Nanobody substitutions against an ArsR family regulator

The target is a DNA-binding transcriptional ArsR family regulator from Mycobacteriales.

Target sequence: MGRASADPPHTPSLVHPAAPDQAHLDAATGTFRMLSDPTRLHILWLLADAEADVSALIEAVGASRTAVSQHLAKLRFTGLVETRREGRRIIYRIRDGHLARLVREGLNHADHVVTGEPPHS

Starting nanobody, numbered sequentially: QVQLVETGGGLVQPGGSLRLSCTASGFTFSDYVMYWVRQAPGKGLEWLSGIDDDGEYTSYARSVKGRFTISRDNAKNTLYLQMNSLQPDDTAVYFCVKEGFDFEDDKWEYYWGQGTQVTVSS

A model of the two together, with the target as the first chain:
């Protein structure tokens, strides 16, 4: 009776997931740092919709060829995108559906900020 | 033209340490992902470690994780590999490798240094 009334009830796993450890915090903040560059975010948004080669990404993003290739190298190195060879072309895709959703949700949130609309429930 | 020059190899006893350096020229070093790769006698290439352009992200092969540390000094255009707890099976030629992109063929390409010999022997 005494101690049980002093602490909150147990934290249900469905409502209060366990606190993240340092490894998860480091991984998550690493991902957010990769998303924090406007050109890199734009590339990821395009890839969340469909896979693409370098030429298509350069055309859509409007950044220099060198800048796009450097962003893609960093994205591939960190494992956020993967590649396959198709003839002479390299096709990029987002590896993880969670990343694709995170990118879309980030830009959905940005639309709310820009337009002032309430968050969609 | 891309030039990568490795130094710091040599003969070391088991358990010893060496630090390899790779001096880069002919490109903007701070813009590129860099790697260390080794080739032991009679064996294929083993990609040991990589580091992104600003040094924030690193990767290691399981065989060297905990013993080797990759780093870079972008002000000096230099890539480093600190190798600790060296064992005889670490004996190899160690190469500095730059990742680049070939826009004519739309493919990744790699530029290699001449390599530096590391020999671990008692």
């Amino acid at each position: 009776m005494g101690r049980a009334s002093a602490d909150p009830p147990h934290t249900p796993s469905l409502v209060h997931p366990a606190a993240p450890d340092q490894a998860h915090l480091d991984a998550a903040t690493g991902t957010f740092r990769m998303l924090s560059d406007p050109t890199r975010l734009h590339i990821l948004w395009l890839l969340a919709d469909a896979e693409a080669d370098v030429s298509a990404l350069i055309e859509a993003v409007g950044a220099s060829r060198t800048a796009v290739s450097q962003h893609l190298a960093k994205l591939r190195f960190t494992g956020l995108v993967e590649t396959r060879r198709e003839g002479r072309r390299i096709i990029y895709r987002i590896r993880d559906g969670h990343l694709a959703r995170l990118v879309r949700e980030g830009l959905n949130h940005a639309d709310h900020v820009v337009t002032g609309e309430p968050p969609h429930s | 033209q891309v030039q990568l020059v490795e130094t710091g190899g040599g003969l070391v006893q088991p358990g010893g340490s060496l630090r390899l350096s790779c001096t880069a020229s002919g490109f903007t070093f701070s813009d590129y992902v860099m790697y260390w790769v080794r080739q032991a006698p009679g064996k294929g290439l083993e990609w040991l470690s990589g580091i992104d352009d600003d040094g924030e992200y690193t990767s290691y092969a399981r065989s060297v994780k905990g013993r080797f540390t990759i780093s870079r000094d972008n002000a000096k255009n230099t890539l480093y590999l600190q190798m600790n707890s060296l064992q005889p099976d670490d004996t190899a030629v160690y190469f500095c490798v730059k990742e680049g992109f070939d826009f004519e063929d739309d493919k990744w390409e790699y530029y290699w240094g001449q390599g530096t010999q590391v020999t671990v022997s008692s």

All structures and binding effects described here are predicted by computation, not measured.

1. Binder D53 in CDR2 forms a salt bridge with target K74, while binder D106 in CDR3 rests against target R89, near the target's own D53. True or false: D53E with D106N weakens binding? True, predicted binding is weaker, and the start remains the working design. No reliable pose emerges, so neither substitution can be singled out.

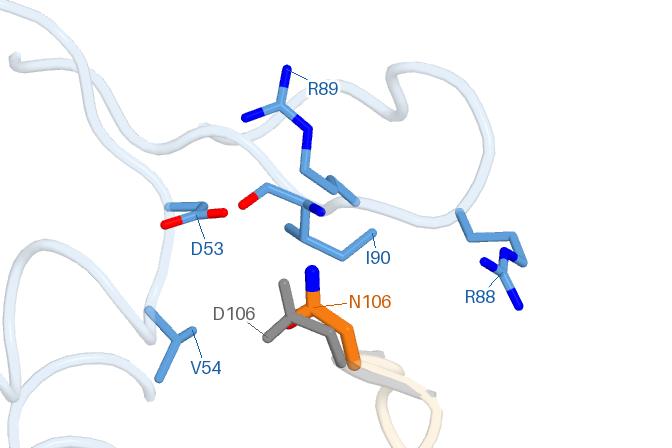
D106N beside target D53, R88 and R89, with the old side chain gray, the new one orange and target residues blue. Each close-up shows one of several predicted models, with close polar atoms joined by dashes; the text follows the consensus of the predictions, so the two can differ.

2. T58F enlarges a CDR2 residue that only grazes target F77. Is it true that this impairs recognition? No, predicted recognition stays steady, and the substitution is not kept. F58 also just brushes F77, suggesting that the ring adds little, and binder E56 stops leaning on target R33.

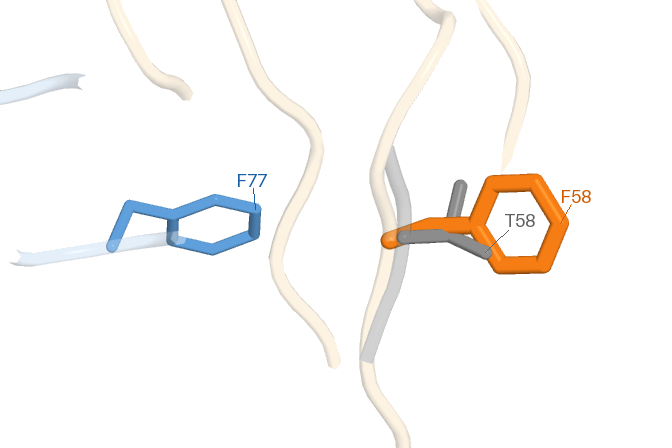
T58F beside target F77.

3. In CDR3, E99 pairs with target R76, and F101 lies against target V54 and S69. What would you expect from E99Y with F101Y? Expect weaker binding, so the start stays. The mutant cannot be placed with confidence. Losing the charge partner of R76 is a plausible cause, though the hydroxyl added at 101 may contribute.

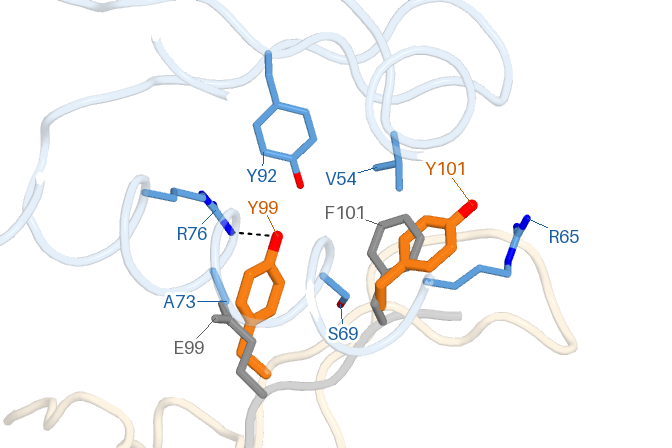
E99Y and F101Y with target V54, S69 and R76.

4. Y57 in CDR2 hydrogen-bonds to the backbone of target G30 and nestles against G30, M34, K74, F77 and T78. True or false: Y57F makes a weaker binder? False, it is predicted to bind more strongly and becomes the working design. F57 gives up the hydrogen bond and the K74 contact but keeps the rest. This largely nonpolar patch probably does not repay the cost of stripping water from a hydroxyl.

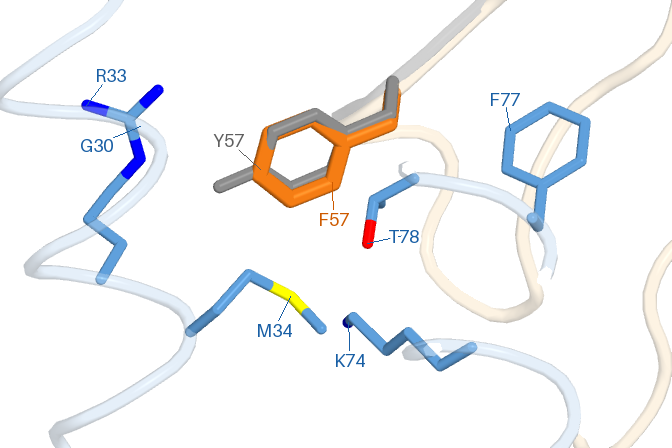
Y57F among target G30, M34, F77 and T78.

5. E56D shortens a CDR2 side chain salt-bridged to target R33, and T58S trims one at the edge of target F77. Would the pair impair recognition? Yes, modelled recognition suffers, and both are dropped. D56 scarcely reaches R33, S58 stays marginal, and binder D31 and V33 lose touch with target Q70 and A73, respectively. Aspartate may be too short to hold the salt bridge.

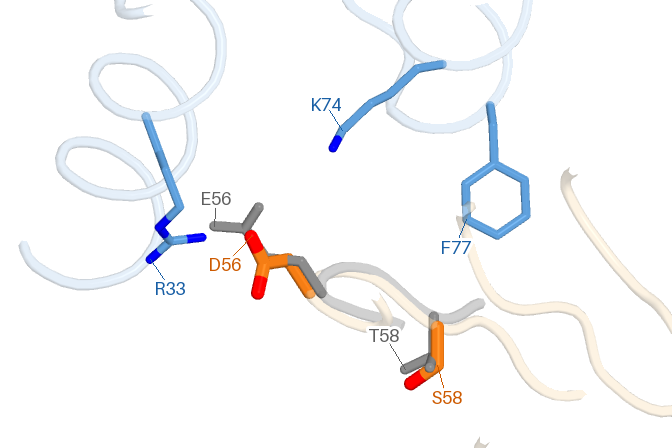
E56D and T58S with target R33, K74 and F77.

6. V33 in CDR1 sits against target A73 and F77, and binder F101 against target V54 and S69. What should V33W with F101I do? Expect much weaker binding, and no change to the working design. There is no dependable pose to inspect. Tryptophan may be too bulky against this helix, but the ring lost at 101 could also matter.

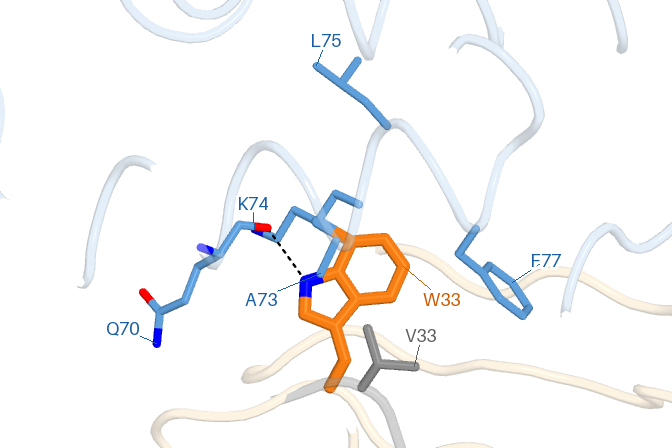
V33W near target A73, K74 and F77.

7. In the working design, E99 and D106 form salt bridges with target R76 and R89, respectively, and D106 lies near target D53. True or false: E99G with D106K weakens the binder? True, predicted binding falls sharply, and the pair is discarded. No convincing complex forms, plausibly because both arginines lose their acidic partners and the lysine brings positive charge toward R89.

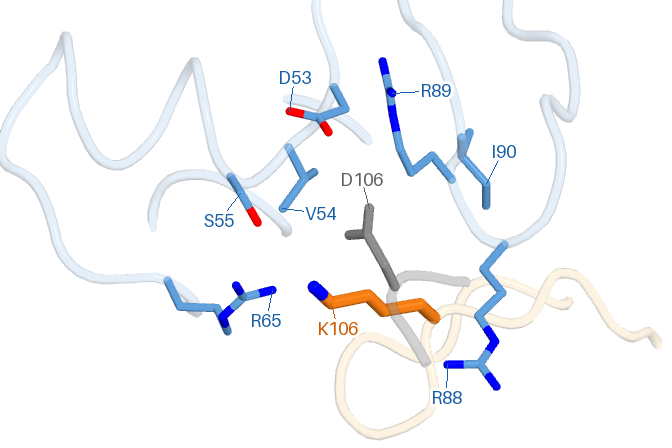
D106K near target D53, R88 and R89.

8. Y32F takes the hydroxyl from a CDR1 residue that skims target Q70. This would impair recognition: true? Not true, computed recognition is about the same, and Y32 is retained. F32 has no lasting target contact, binder D31 gains a hydrogen bond to Q70, and binder F101 leaves target S69. The hydroxyl appears dispensable.

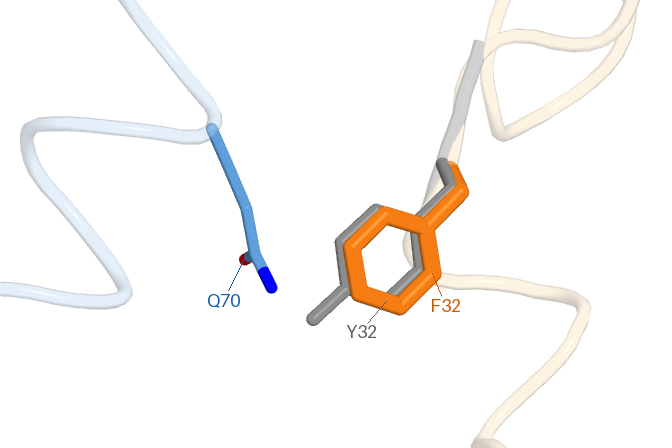
Y32F beside target Q70.

9. D52 in CDR2 makes a salt bridge with target K74 and touches target F77. What would you expect of D52K? Expect far weaker binding, so D52 stays. The mutant finds no trustworthy pose. Reversing the charge probably turns attraction to K74 into repulsion.

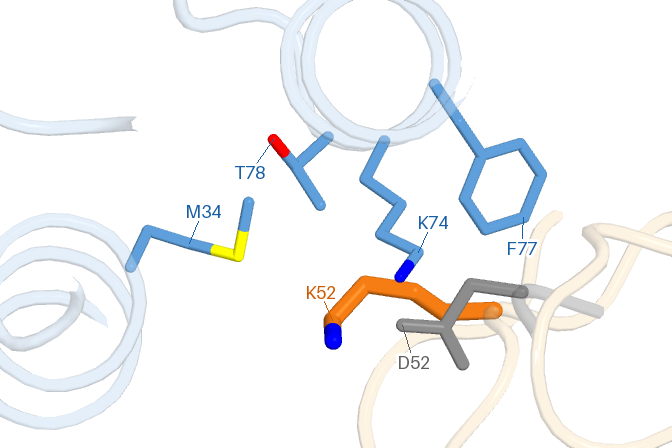
D52K with target K74, F77 and T78.

10. Binder E56 lies along target R33 and pairs with its charge, while K107 in CDR3 hardly meets target I90. True or false: E56R with K107S gives a weaker binder? True, it is predicted to be weaker and is set aside. R56 still touches R33, now like charge against like, which probably explains the loss. S107 only brushes target R85 and I90, and binder V33 slips off target A73.

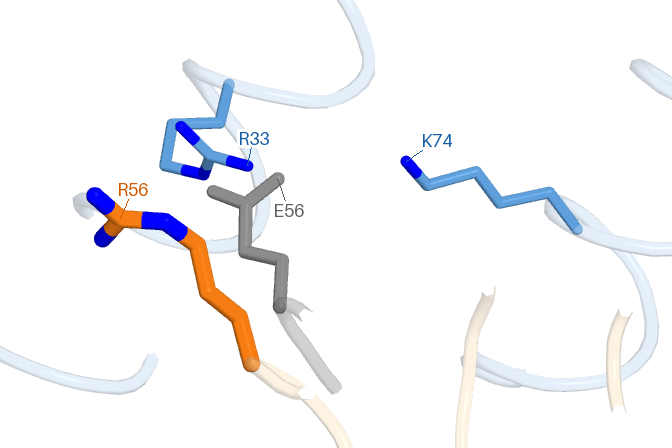
E56R beside target R33 and K74.

11. D31N neutralizes a CDR1 residue resting on target Q70, and D105L removes a CDR3 salt bridge to target R88. Is it true that together they impair recognition? No, predicted recognition improves greatly, and both join Y57F in the working design. N31 still meets Q70, binder L105 and D106 make backbone hydrogen bonds to target R85, and D106 no longer sits close to target D53. The loop may settle better against the target's strand, although the gain cannot be divided between the substitutions.

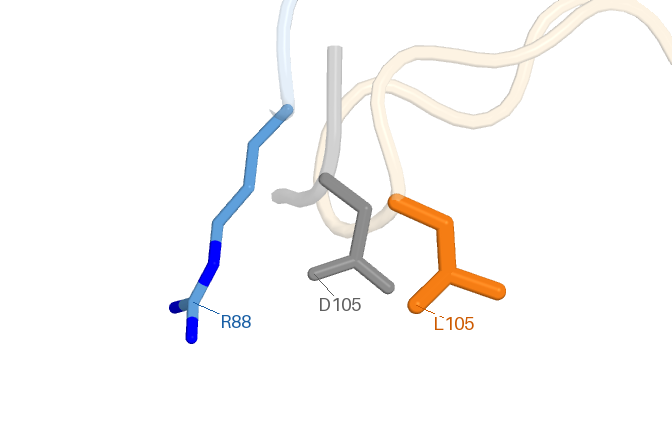
D105L beside target R88.

12. D52N keeps the shape but removes the charge of the binder residue that meets target K74 and F77. How would you expect it to fare? Expect much weaker binding, and it is not adopted. No reliable pose results. Since both lysine and asparagine do badly here, the negative charge facing K74 is probably what matters.

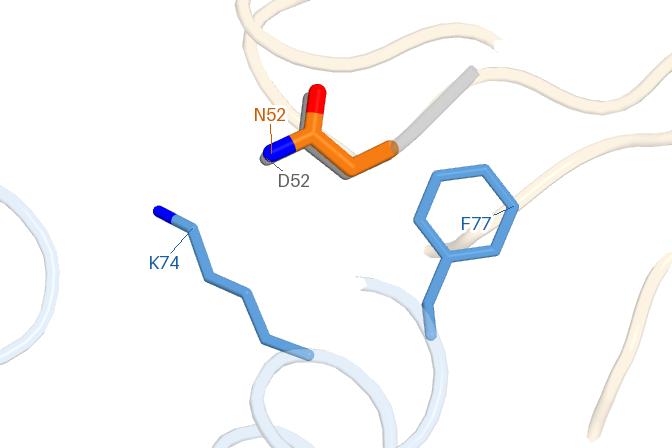
D52N with target K74 and F77.

13. Binder F101 now rests on target S69, and F103 on target R65 and S69. True or false: F101Y with F103I weakens binding? True, modelled binding drops, and both phenylalanines stay. Y101 keeps S69, but I103 reaches only R65. Binder V33 and W108 lose target A73 and L72, respectively, though binder D106 picks up target I90. A smaller, branched side chain at 103 may cover the helix less well.

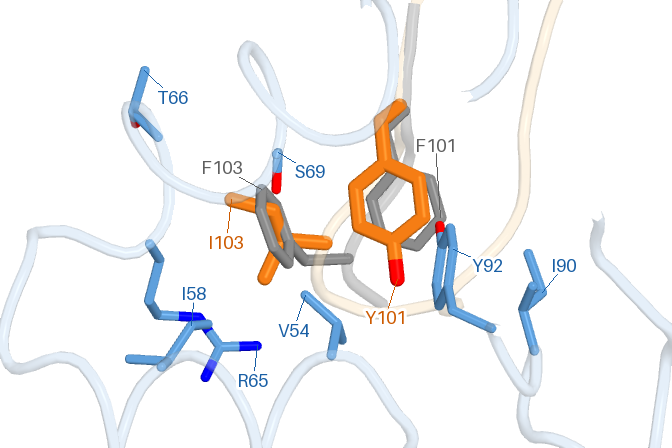
F101Y and F103I with target V54, R65 and S69.

14. K107E and Y110K alter CDR3 residues that make only glancing contact, the first with target R85 and I90, the second with target R76. Would they impair recognition? Yes, predicted recognition is severely impaired, and neither is kept. E107 gains a salt bridge to R85, but K110 has no stable contact. Among other shifts, binder D106 loses its backbone bond to R85 and binder W108 leaves target L72. Lysine near R76 may be unfavorable, or the pair may unsettle the loop.

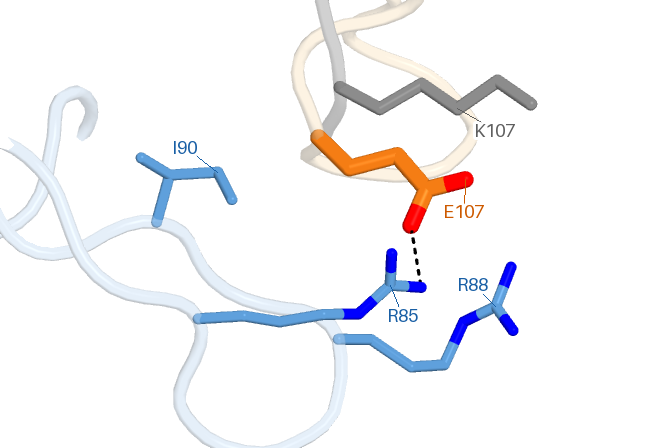
K107E near target R85, R88 and I90.

15. W108 in CDR3 lies against target L72, A73, R76 and Y92, hydrogen-bonding to the last. What would you expect from W108Y together with the peripheral K107E? Expect roughly unchanged binding, so the working design stands. Y108 keeps R76 and the Y92 bond, trading L72 and A73 for target I90, while E107 merely skims target R85 and I90. Tyrosine seems an adequate stand-in, and suspicion for the previous mutant's loss shifts toward Y110K.

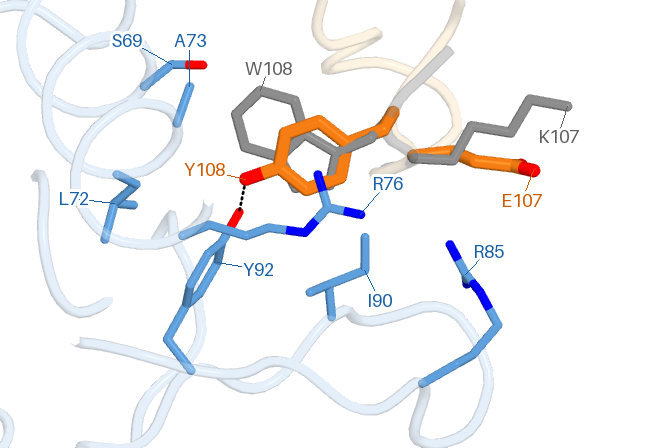
W108Y and K107E with target R76, R85, I90 and Y92.

16. Binder N31 touches target Q70, and L105 makes a backbone hydrogen bond to target R85. True or false: N31D with L105Y makes a weaker binder? True, it is predicted to be far weaker and is rejected. D31 scarcely meets Q70, Y105 only grazes target R88, and binder D106 loses its own R85 bond and returns near target D53. This supports the idea that the loop's backbone placement matters, but again does not separate positions 31 and 105.

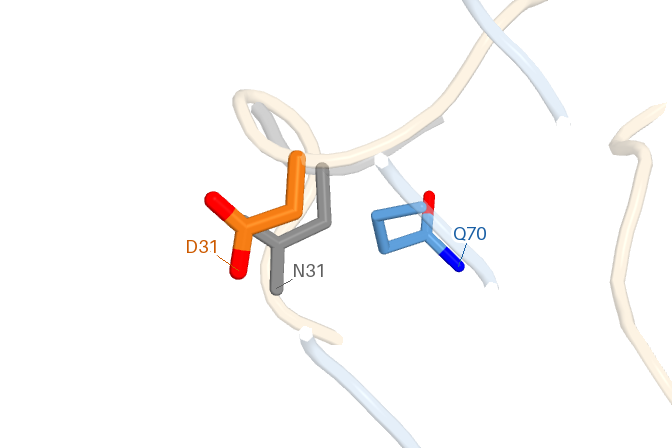
N31D beside target Q70.

17. T58V changes the binder residue at the fringe of target F77, and E109V a CDR3 residue with no persistent target contact. The pair would impair recognition: true? Not true, predicted recognition improves, and both enter the working design. V58 still only brushes F77 and V109 gains no partner, so the contacts do not explain the improvement.

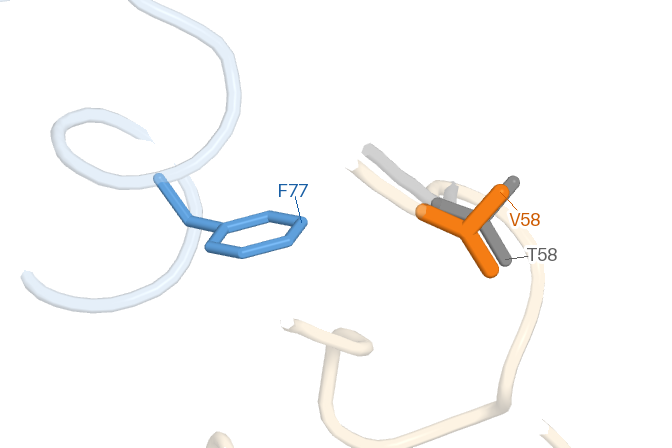
T58V beside target F77.

The best design of the series carries D31N, Y57F, T58V, D105L and E109V. It has a confidently modelled interface and is predicted to bind far better than the start.

Final sequence: QVQLVETGGGLVQPGGSLRLSCTASGFTFSNYVMYWVRQAPGKGLEWLSGIDDDGEFVSYARSVKGRFTISRDNAKNTLYLQMNSLQPDDTAVYFCVKEGFDFELDKWVYYWGQGTQVTVSS

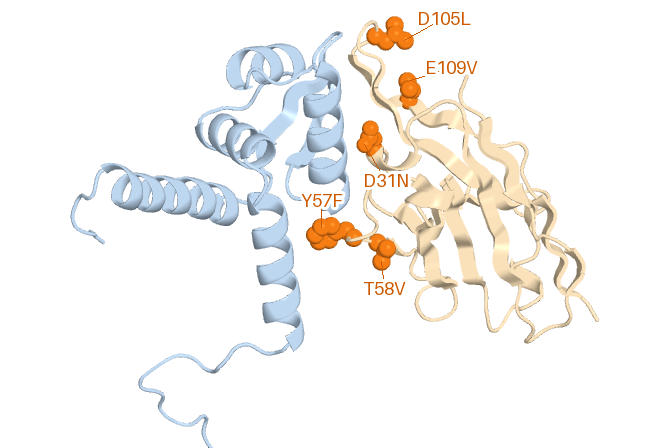
The whole final complex, with the target pale blue, the binder pale orange and side chains that differ from the start as orange spheres.

The predictions favor a binder that meets this target's basic helical residues with acids: D52, D53 and D54 around target K74, a full-length glutamate at 56 for target R33, and E99 for target R76. The evidence is clearest at 52, which is varied on its own.

They also favor nonpolar cover for the helices. Binder F57, better without a hydroxyl, joins a compact V33 and Y35 around target F77. Binder F101 and F103 lie by target S69, and an aromatic hydrogen-bond donor at 108 meets target Y92. Neutral N31 and L105 are preferred as a pair, accompanied by backbone hydrogen bonds from binder 105 and 106 to target R85. Valines at 58 and 109 help together, for no evident reason.

The predictions argue against neutralizing or reversing the charge at binder position 52. Less certainly, because these substitutions come in pairs, they argue against bulk at 33, a shorter acid at 56, losing the acid at 99 or the rings at 101 and 103, and positive charge at 56, 106 or 110.